# Substitutions in a minibinder against a Clostridioides DUF6877 protein

The starting design was a 93-residue minibinder that lay with its first two helices against a mostly helical site on a DUF6877 domain-containing protein from Clostridioides. All structures here were computed, and every effect on binding is a prediction drawn from them rather than a measurement.

Target sequence (possibly a single domain): MKNTGNKVEINNIRELNDALNKYDIPFGILSDVDRRICDWMATGGNEDDAYIKQQYRYVENFINRFCD

Starting design: SKEIAIDMFKMLLRLLYKLKDQGKKIDKSDLSYFAERLYKNYQYLVKNAGNVSDKASEYFDKIIKLLKESPEIPDPETIIKALEVFIRFLEKQ

Structure prediction before any mutation:
Amino acid sequence: MKNTGNKVEINNIRELNDALNKYDIPFGILSDVDRRICDWMATGGNEDDAYIKQQYRYVENFINRFCD
Amino acid sequence: SKEIAIDMFKMLLRLLYKLKDQGKKIDKSDLSYFAERLYKNYQYLVKNAGNVSDKASEYFDKIIKLLKESPEIPDPETIIKALEVFIRFLEKQ
């Protein structure tokens, strides 16, 4: 459970984009997340895979800790 | 699915917006990076969305050529506008 007390909940790529639009995320983090998702999906991955969900949690954690 | 692919292209568009907003000059490594990302998103699109229109395919090729073969480094706005048009073609098919 990663969502207790979170400012944002991200469960798919559209919601990820919404969060990236609402909060000021450093280019390096955005670039890492984009690369990881893009590479995974290109190899036959799915947006519901655990690896992709880890990217959602990574962004959520950054937002909760640094985006007030 | 096609909608997921569109969302992945939109995420890459946000990278370009942030780069433009920072006022940084684009260099050749940036162009190579964005071309690689665009190509990988396109691979997903082709595998998962079925039919990609000839128009969308032709415009994608124009973007890749702009990034890889242009004698001048394009400014971020030129790349942004081209990607926006491409996304619009995908949304309309």

Residues belong to the binder unless identified as the target's. Helix 1 supplied most of the nonpolar contact: M8 rested against target I13 and M41, M11 against target L20, D34 and I37, and L15 against target F27, L30, S31 and D34. D7 formed a salt bridge with target R14, and K18 with target D24. On helix 2, R37 and K40 both paired with target D39, while Y44 touched target M41.

Each design was made from the baseline, the best design up to that point, and compared with it. The starting design was the first baseline.

## 1. M8->F

Set against the baseline, the M8->F variant was far inferior in predicted binding and was dropped. Methionine had touched target I13 and M41. Phenylalanine kept target M41 but exchanged I13 for target I37 and C38, while M11 lost its own contact with target I37. The rigid ring may have crowded a space that a flexible chain filled more easily.

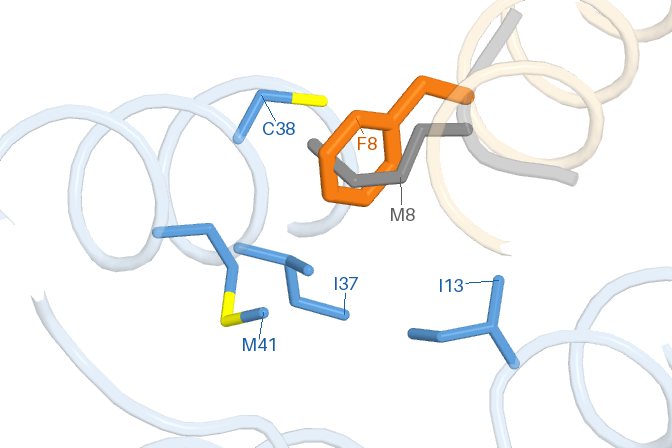
M8->F near target I13, I37, C38 and M41, with the old side chain gray, the new one orange and target residues blue. Each close-up shows one of several predicted models, with close polar atoms joined by dashes; only those that persist from model to model count as bonds in the text.

## 2. L12->R, L15->R and K40->M

With L12->R, L15->R and K40->M, the binder was predicted to grip the target much less well. Both arginines formed salt bridges with target D34, but R15 also placed a charged side chain against nonpolar target F27 and L30, where leucine had been. M40 lost the salt bridge to target D39. The cost of burying charge may have outweighed the new pairings, although no substitution was isolated. None was kept.

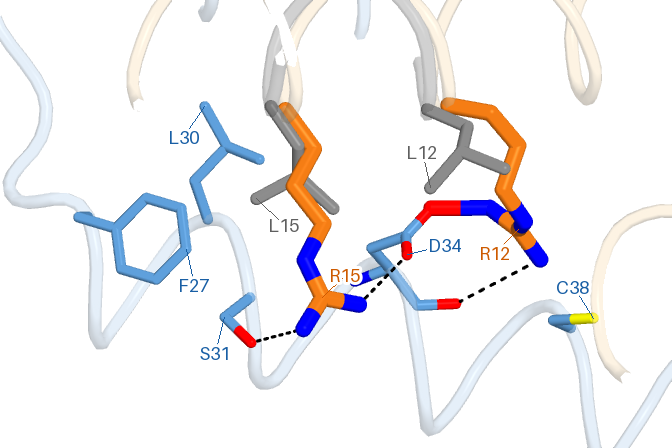
L15->R and L12->R with target F27, L30, S31, D34 and C38.

## 3. K47->M

With K47->M, the design likely ranked alongside the baseline in predicted binding. Lysine had only grazed target A42, and methionine only grazed target A42 and G44. This helix 2 position seemed too peripheral for the change to matter, and K47 was retained.

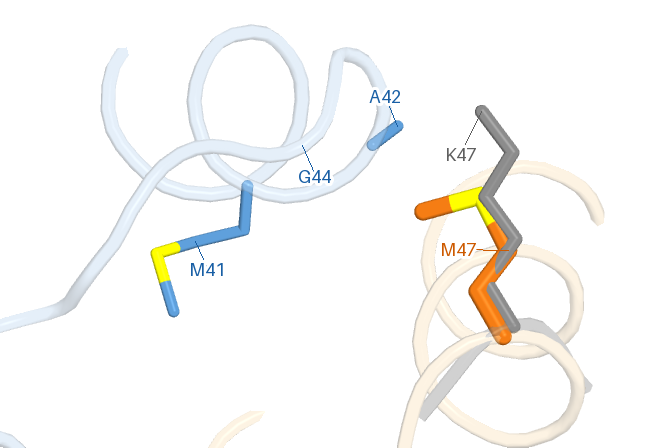
K47->M with target M41, A42 and G44.

## 4. K10->D, L19->W and R37->F

The predicted effect of K10->D, L19->W and R37->F on affinity was detrimental. D10 gained a hydrogen bond to target N17, and W19 touched target F27 as leucine had. F37 lay against target D34, R35 and C38, giving up arginine's salt bridge to target D39 and its hydrogen bond to the backbone of target R35. A nonpolar ring may have suited this charged patch poorly, but the three effects could not be separated. The baseline stood.

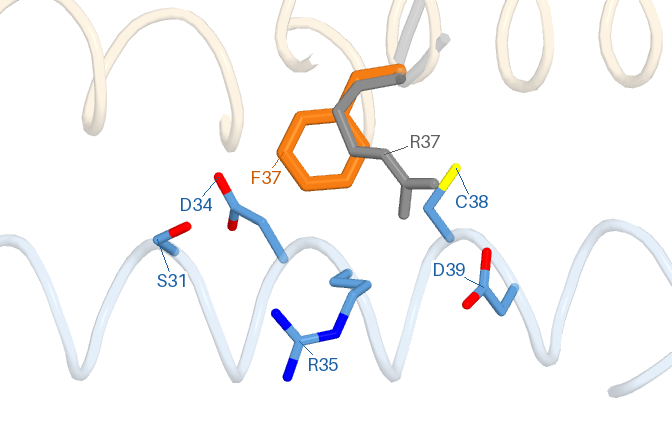
R37->F with target S31, D34, R35, C38 and D39.

## 5. M11->Y

Introduced into this binder, M11->Y was a large setback for predicted binding and was discarded. Tyrosine reached target L16, N17 and L30 and hydrogen-bonded to the L30 backbone, but lost target I37. L15, K18 and K40 each lost a contact as well. The bulky ring probably disturbed the fit of the surrounding interface.

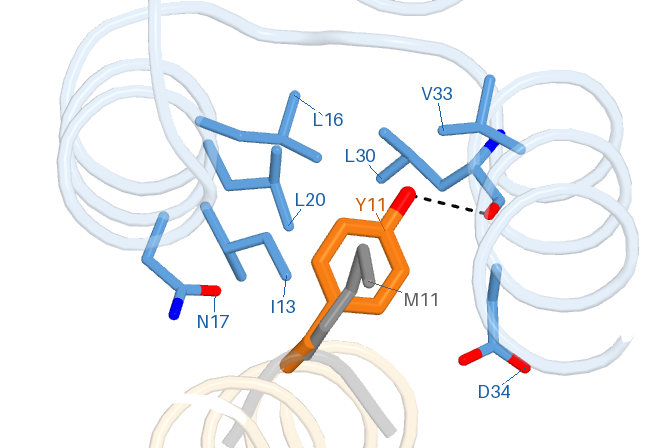
M11->Y with target I13, L16, N17, L20, L30, V33 and D34.

## 6. M8->F and M11->F

Under M8->F and M11->F, predicted binding was far worse, and the baseline was unchanged. F8 spread across target I13, I37, C38 and M41, while F11 exchanged target I37 for N17. L15, K18 and K40 lost the same contacts as in design 5, suggesting a similar disturbance without the tyrosine hydroxyl. Because M8->F had already been costly alone, the share due to M11->F was uncertain.

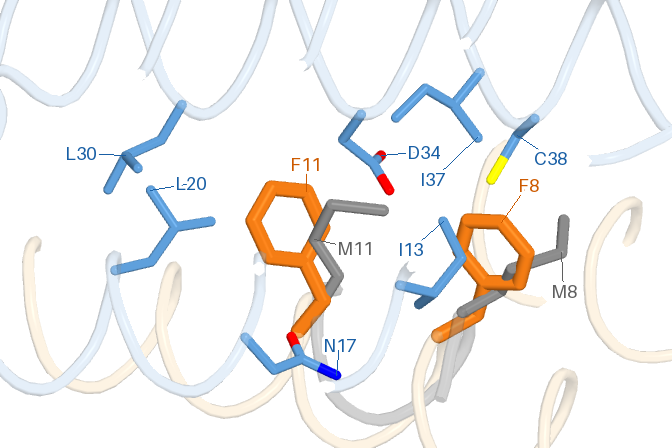
M11->F and M8->F with target I13, N17, L20, L30, D34, I37 and C38.

## 7. I4->K, L12->I and L15->I

The variant with I4->K, L12->I and L15->I proved far inferior to the baseline in computed binding and was not kept. I4 had touched target E47, L12 had skimmed target D34, and L15 had sat against target F27 and L30. The new complex could not be modelled reliably, so no contacts explained the result. Isoleucine branches closer to the backbone than leucine and might have fitted poorly at position 15.

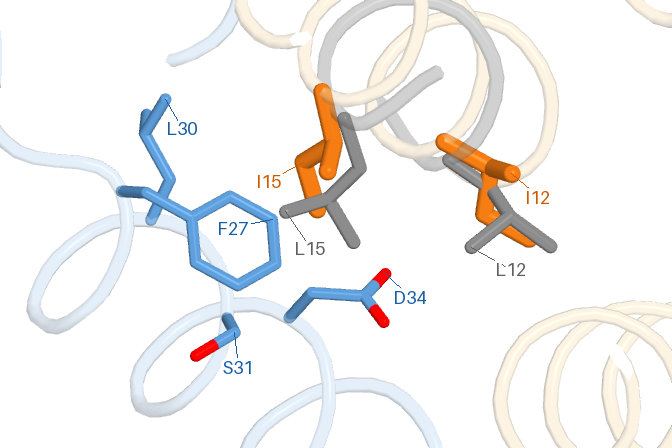
L15->I and L12->I with target F27, L30, S31 and D34.

## 8. M8->V, K18->R and Y44->F

With M8->V, K18->R and Y44->F, the binder was expected to hold the target far more weakly, and all three were dropped. Its placement was again too uncertain to give contacts. M8 and Y44 had both touched target M41, and K18 had paired with target D24. Valine may have been too short to replace methionine, but the cause remained unresolved.

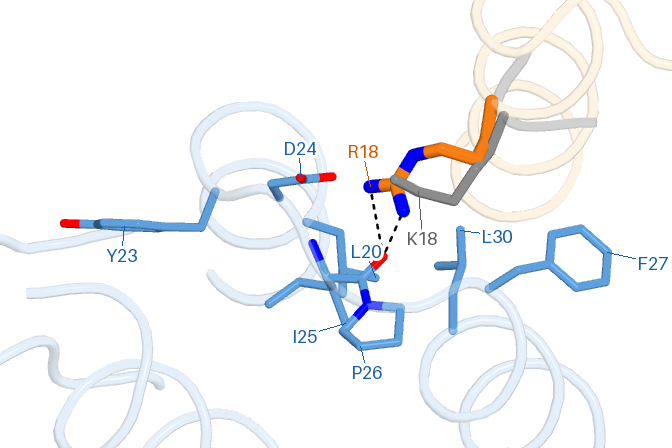
K18->R with target L20, Y23, D24, I25, P26, F27 and L30.

## 9. Q22->N and R37->Y

With Q22->N and R37->Y, the design likely fell below the baseline in predicted binding. N22 lost glutamine's marginal contact with target F27. Y37 lay against target D34 and C38 without arginine's polar bonds. As in design 4, an aromatic residue at position 37 coincided with M11 losing target L20 and L15 losing target D34, which hinted that the ring shifted the interface. Neither substitution was kept.

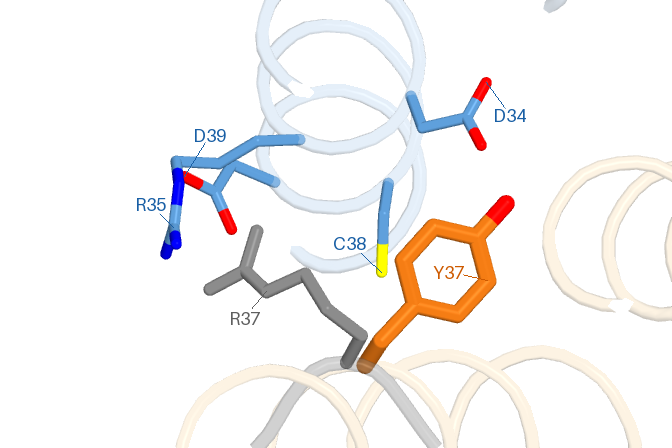
R37->Y with target D34, R35, C38 and D39.

## 10. L12->T

The computed effect of L12->T on affinity was beneficial. Leucine had made little contact with target D34, whereas threonine hydrogen-bonded to it through both side chain and backbone. M11 also gained target L16, although D7 and K40 each lost a contact. A small polar residue probably suited the neighbouring carboxylate better than leucine did. This design became the baseline.

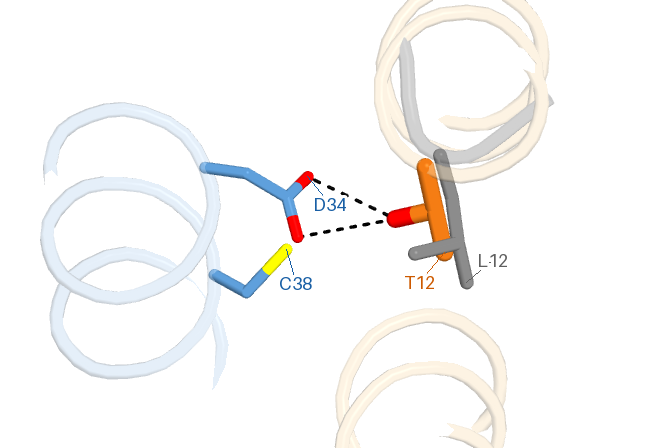
L12->T with target D34 and C38.

## 11. K10->R and Y44->K

Introduced together, K10->R and Y44->K were a major setback for predicted binding and were rejected. R10, like lysine, scarcely reached target N17. K44 still touched target M41 and added a hydrogen bond to its backbone, but M8, M11 and R14 each lost a nonpolar partner. The tyrosine ring may have supported the fit near target M41, though the pair did not isolate that effect.

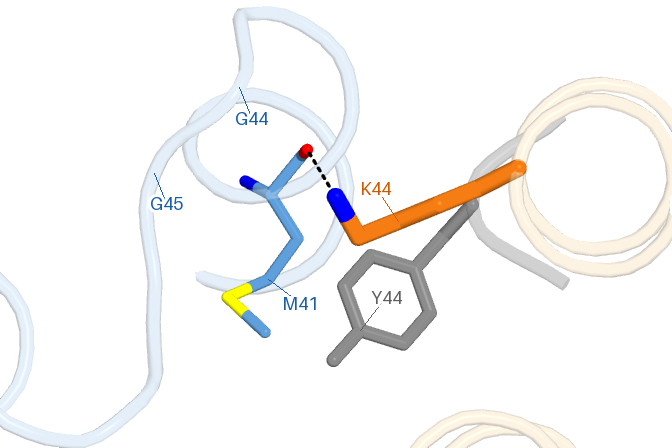
Y44->K with target M41, G44 and G45.

## 12. R14->K, K18->I and Q43->V

Under R14->K, K18->I and Q43->V, predicted binding was essentially unaffected. Position 14 lost its hydrogen bond to target N21 and kept only target L30. Position 18 lost its salt bridge to target D24 and its hydrogen bond to the backbone of target I25, keeping only target F27. V43 made firmer contact with target A42. Either those polar bonds contributed little or the other changes offset their loss. The baseline was retained.

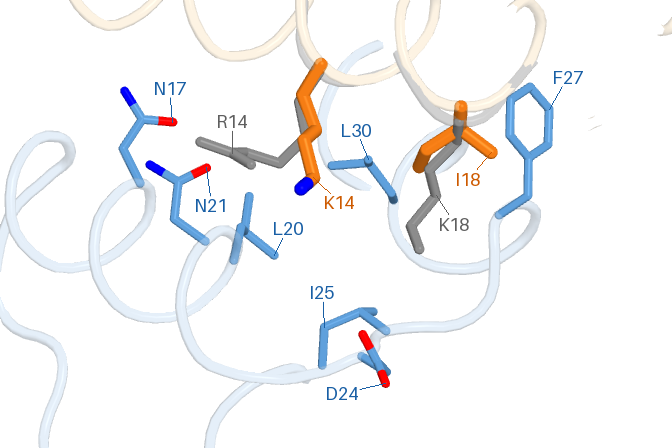
R14->K and K18->I with target N17, L20, N21, D24, I25, F27 and L30.

## 13. M8->L and R14->P

Compared with the baseline, the variant with M8->L and R14->P was superior in predicted binding. L8 kept target I13 and M41 but no longer touched target C38. P14 kept target L20 and L30 and gave up the hydrogen bond to target N21, and T12 lost its side-chain bond to target D34. Compact nonpolar residues may have fitted these surfaces well, although proline usually strains a helix and the contacts did not clearly explain the gain. Both substitutions entered the new baseline.

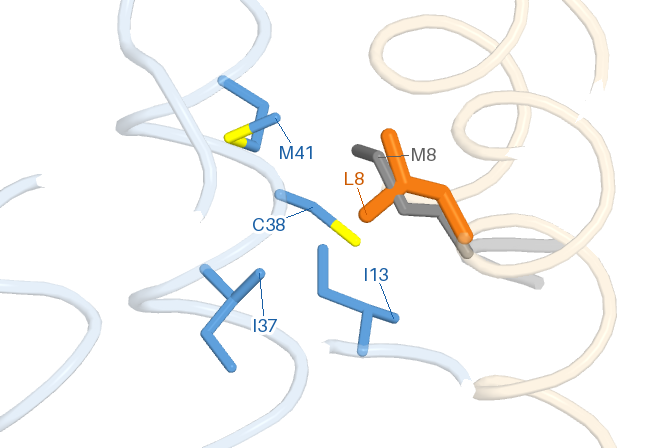
M8->L with target I13, I37, C38 and M41.

## 14. D7->I, P14->T and K18->E

With D7->I, P14->T and K18->E, the modelled grip on the target was far weaker. I7 stayed against target I13 and R14 but lost the backbone hydrogen bond to target N17. T14 traded target L20 and L30 for a hydrogen bond to target N21. E18 lost both polar bonds and placed an acid near target D24. Since isoleucine there had been tolerated in design 12, charge repulsion or the loosened core, where L8 and M11 lost contacts, seemed likelier causes than the missing salt bridge. All three were discarded.

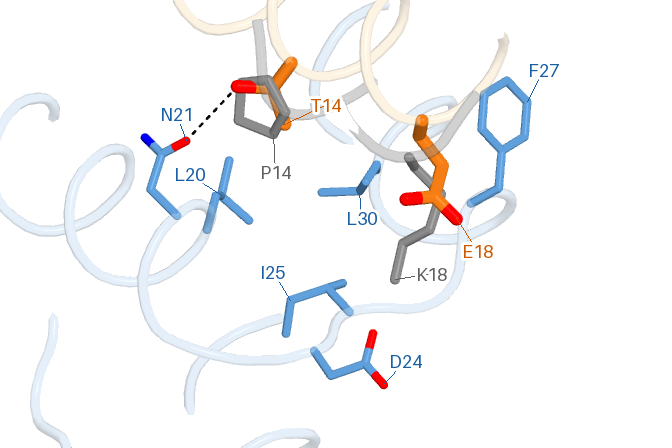
K18->E and P14->T with target L20, N21, D24, I25, F27 and L30.

## 15. M11->Y

With M11->Y, now in the binder carrying L8, T12 and P14, the design likely ranked far below the baseline in predicted binding. Methionine had rested against target D34 and I37, but the tyrosine variant gave no dependable arrangement to examine. The result agreed with design 5 and suggested that there was still little room for a ring. M11 was retained.

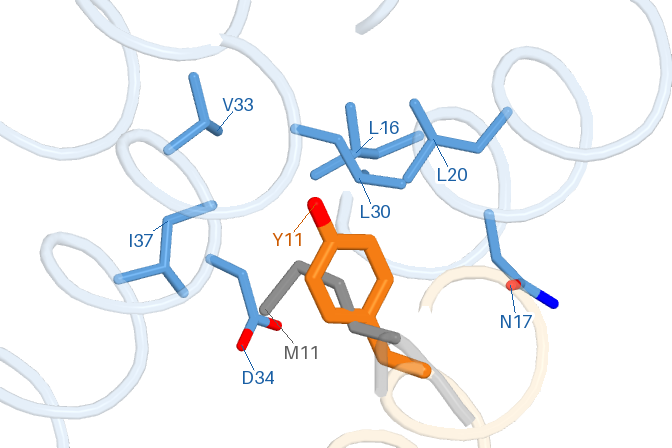
M11->Y with target L16, N17, L20, L30, V33, D34 and I37.

## 16. D30->H, Y33->K and R37->D

The expected effect of D30->H, Y33->K and R37->D on affinity was favorable. H30 reached target F27, where aspartate had made no consistent contact. K33 replaced tyrosine's hydrogen bond to target D34 with a salt bridge and hydrogen-bonded to target S31. D37 gave up target D39 but paired with target R35, as did E36. Better charge matching along helix 2 probably helped, even though K33 and K40 lay near target R35 and D37 near target D34. No single substitution could be credited, and all three were carried forward.

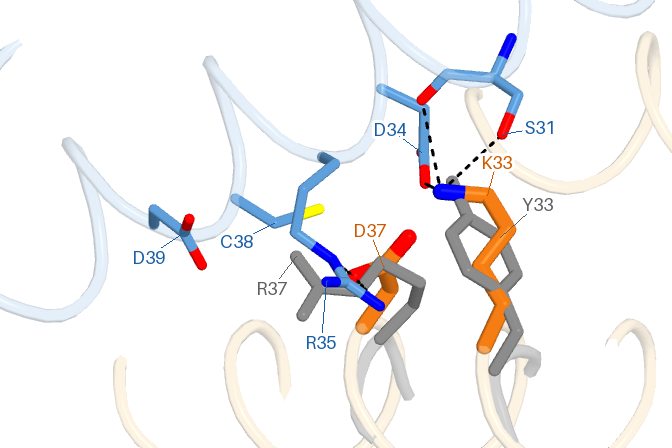
R37->D and Y33->K with target S31, D34, R35, C38 and D39.

## The final design

Design 16 was the best overall, combining M8->L, L12->T, R14->P, D30->H, Y33->K and R37->D. Its interface was modelled with confidence, and its predicted binding was far better than that of the starting design.

Final sequence: SKEIAIDLFKMTLPLLYKLKDQGKKIDKSHLSKFAEDLYKNYQYLVKNAGNVSDKASEYFDKIIKLLKESPEIPDPETIIKALEVFIRFLEKQ

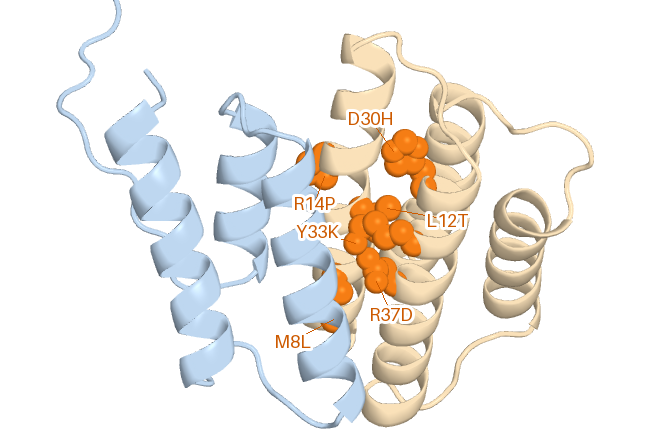
The whole final complex, with the target pale blue, the binder pale orange and side chains that differ from the start as orange spheres.

## What the target wants from a binder

The predictions favored a helix 1 core of medium-sized aliphatic residues: leucine or methionine at position 8 against target I13 and M41, methionine at 11 against target I37, and leucine at 15 against target F27 and L30. They also favored threonine at 12 beside target D34 and, together with L8, proline at 14 near target L20. On helix 2, they favored charges matched to the target, with K33, D37 and K40 facing target D34, R35 and D39 respectively, and with H30 and Y44 covering target F27 and M41.

The clearest features to avoid were aromatic rings at positions 8 and 11, which added contacts yet weakened predicted binding. Evidence from combined substitutions also argued against rings at 37, arginine or isoleucine at 15, an acid at 18 and lysine at 44.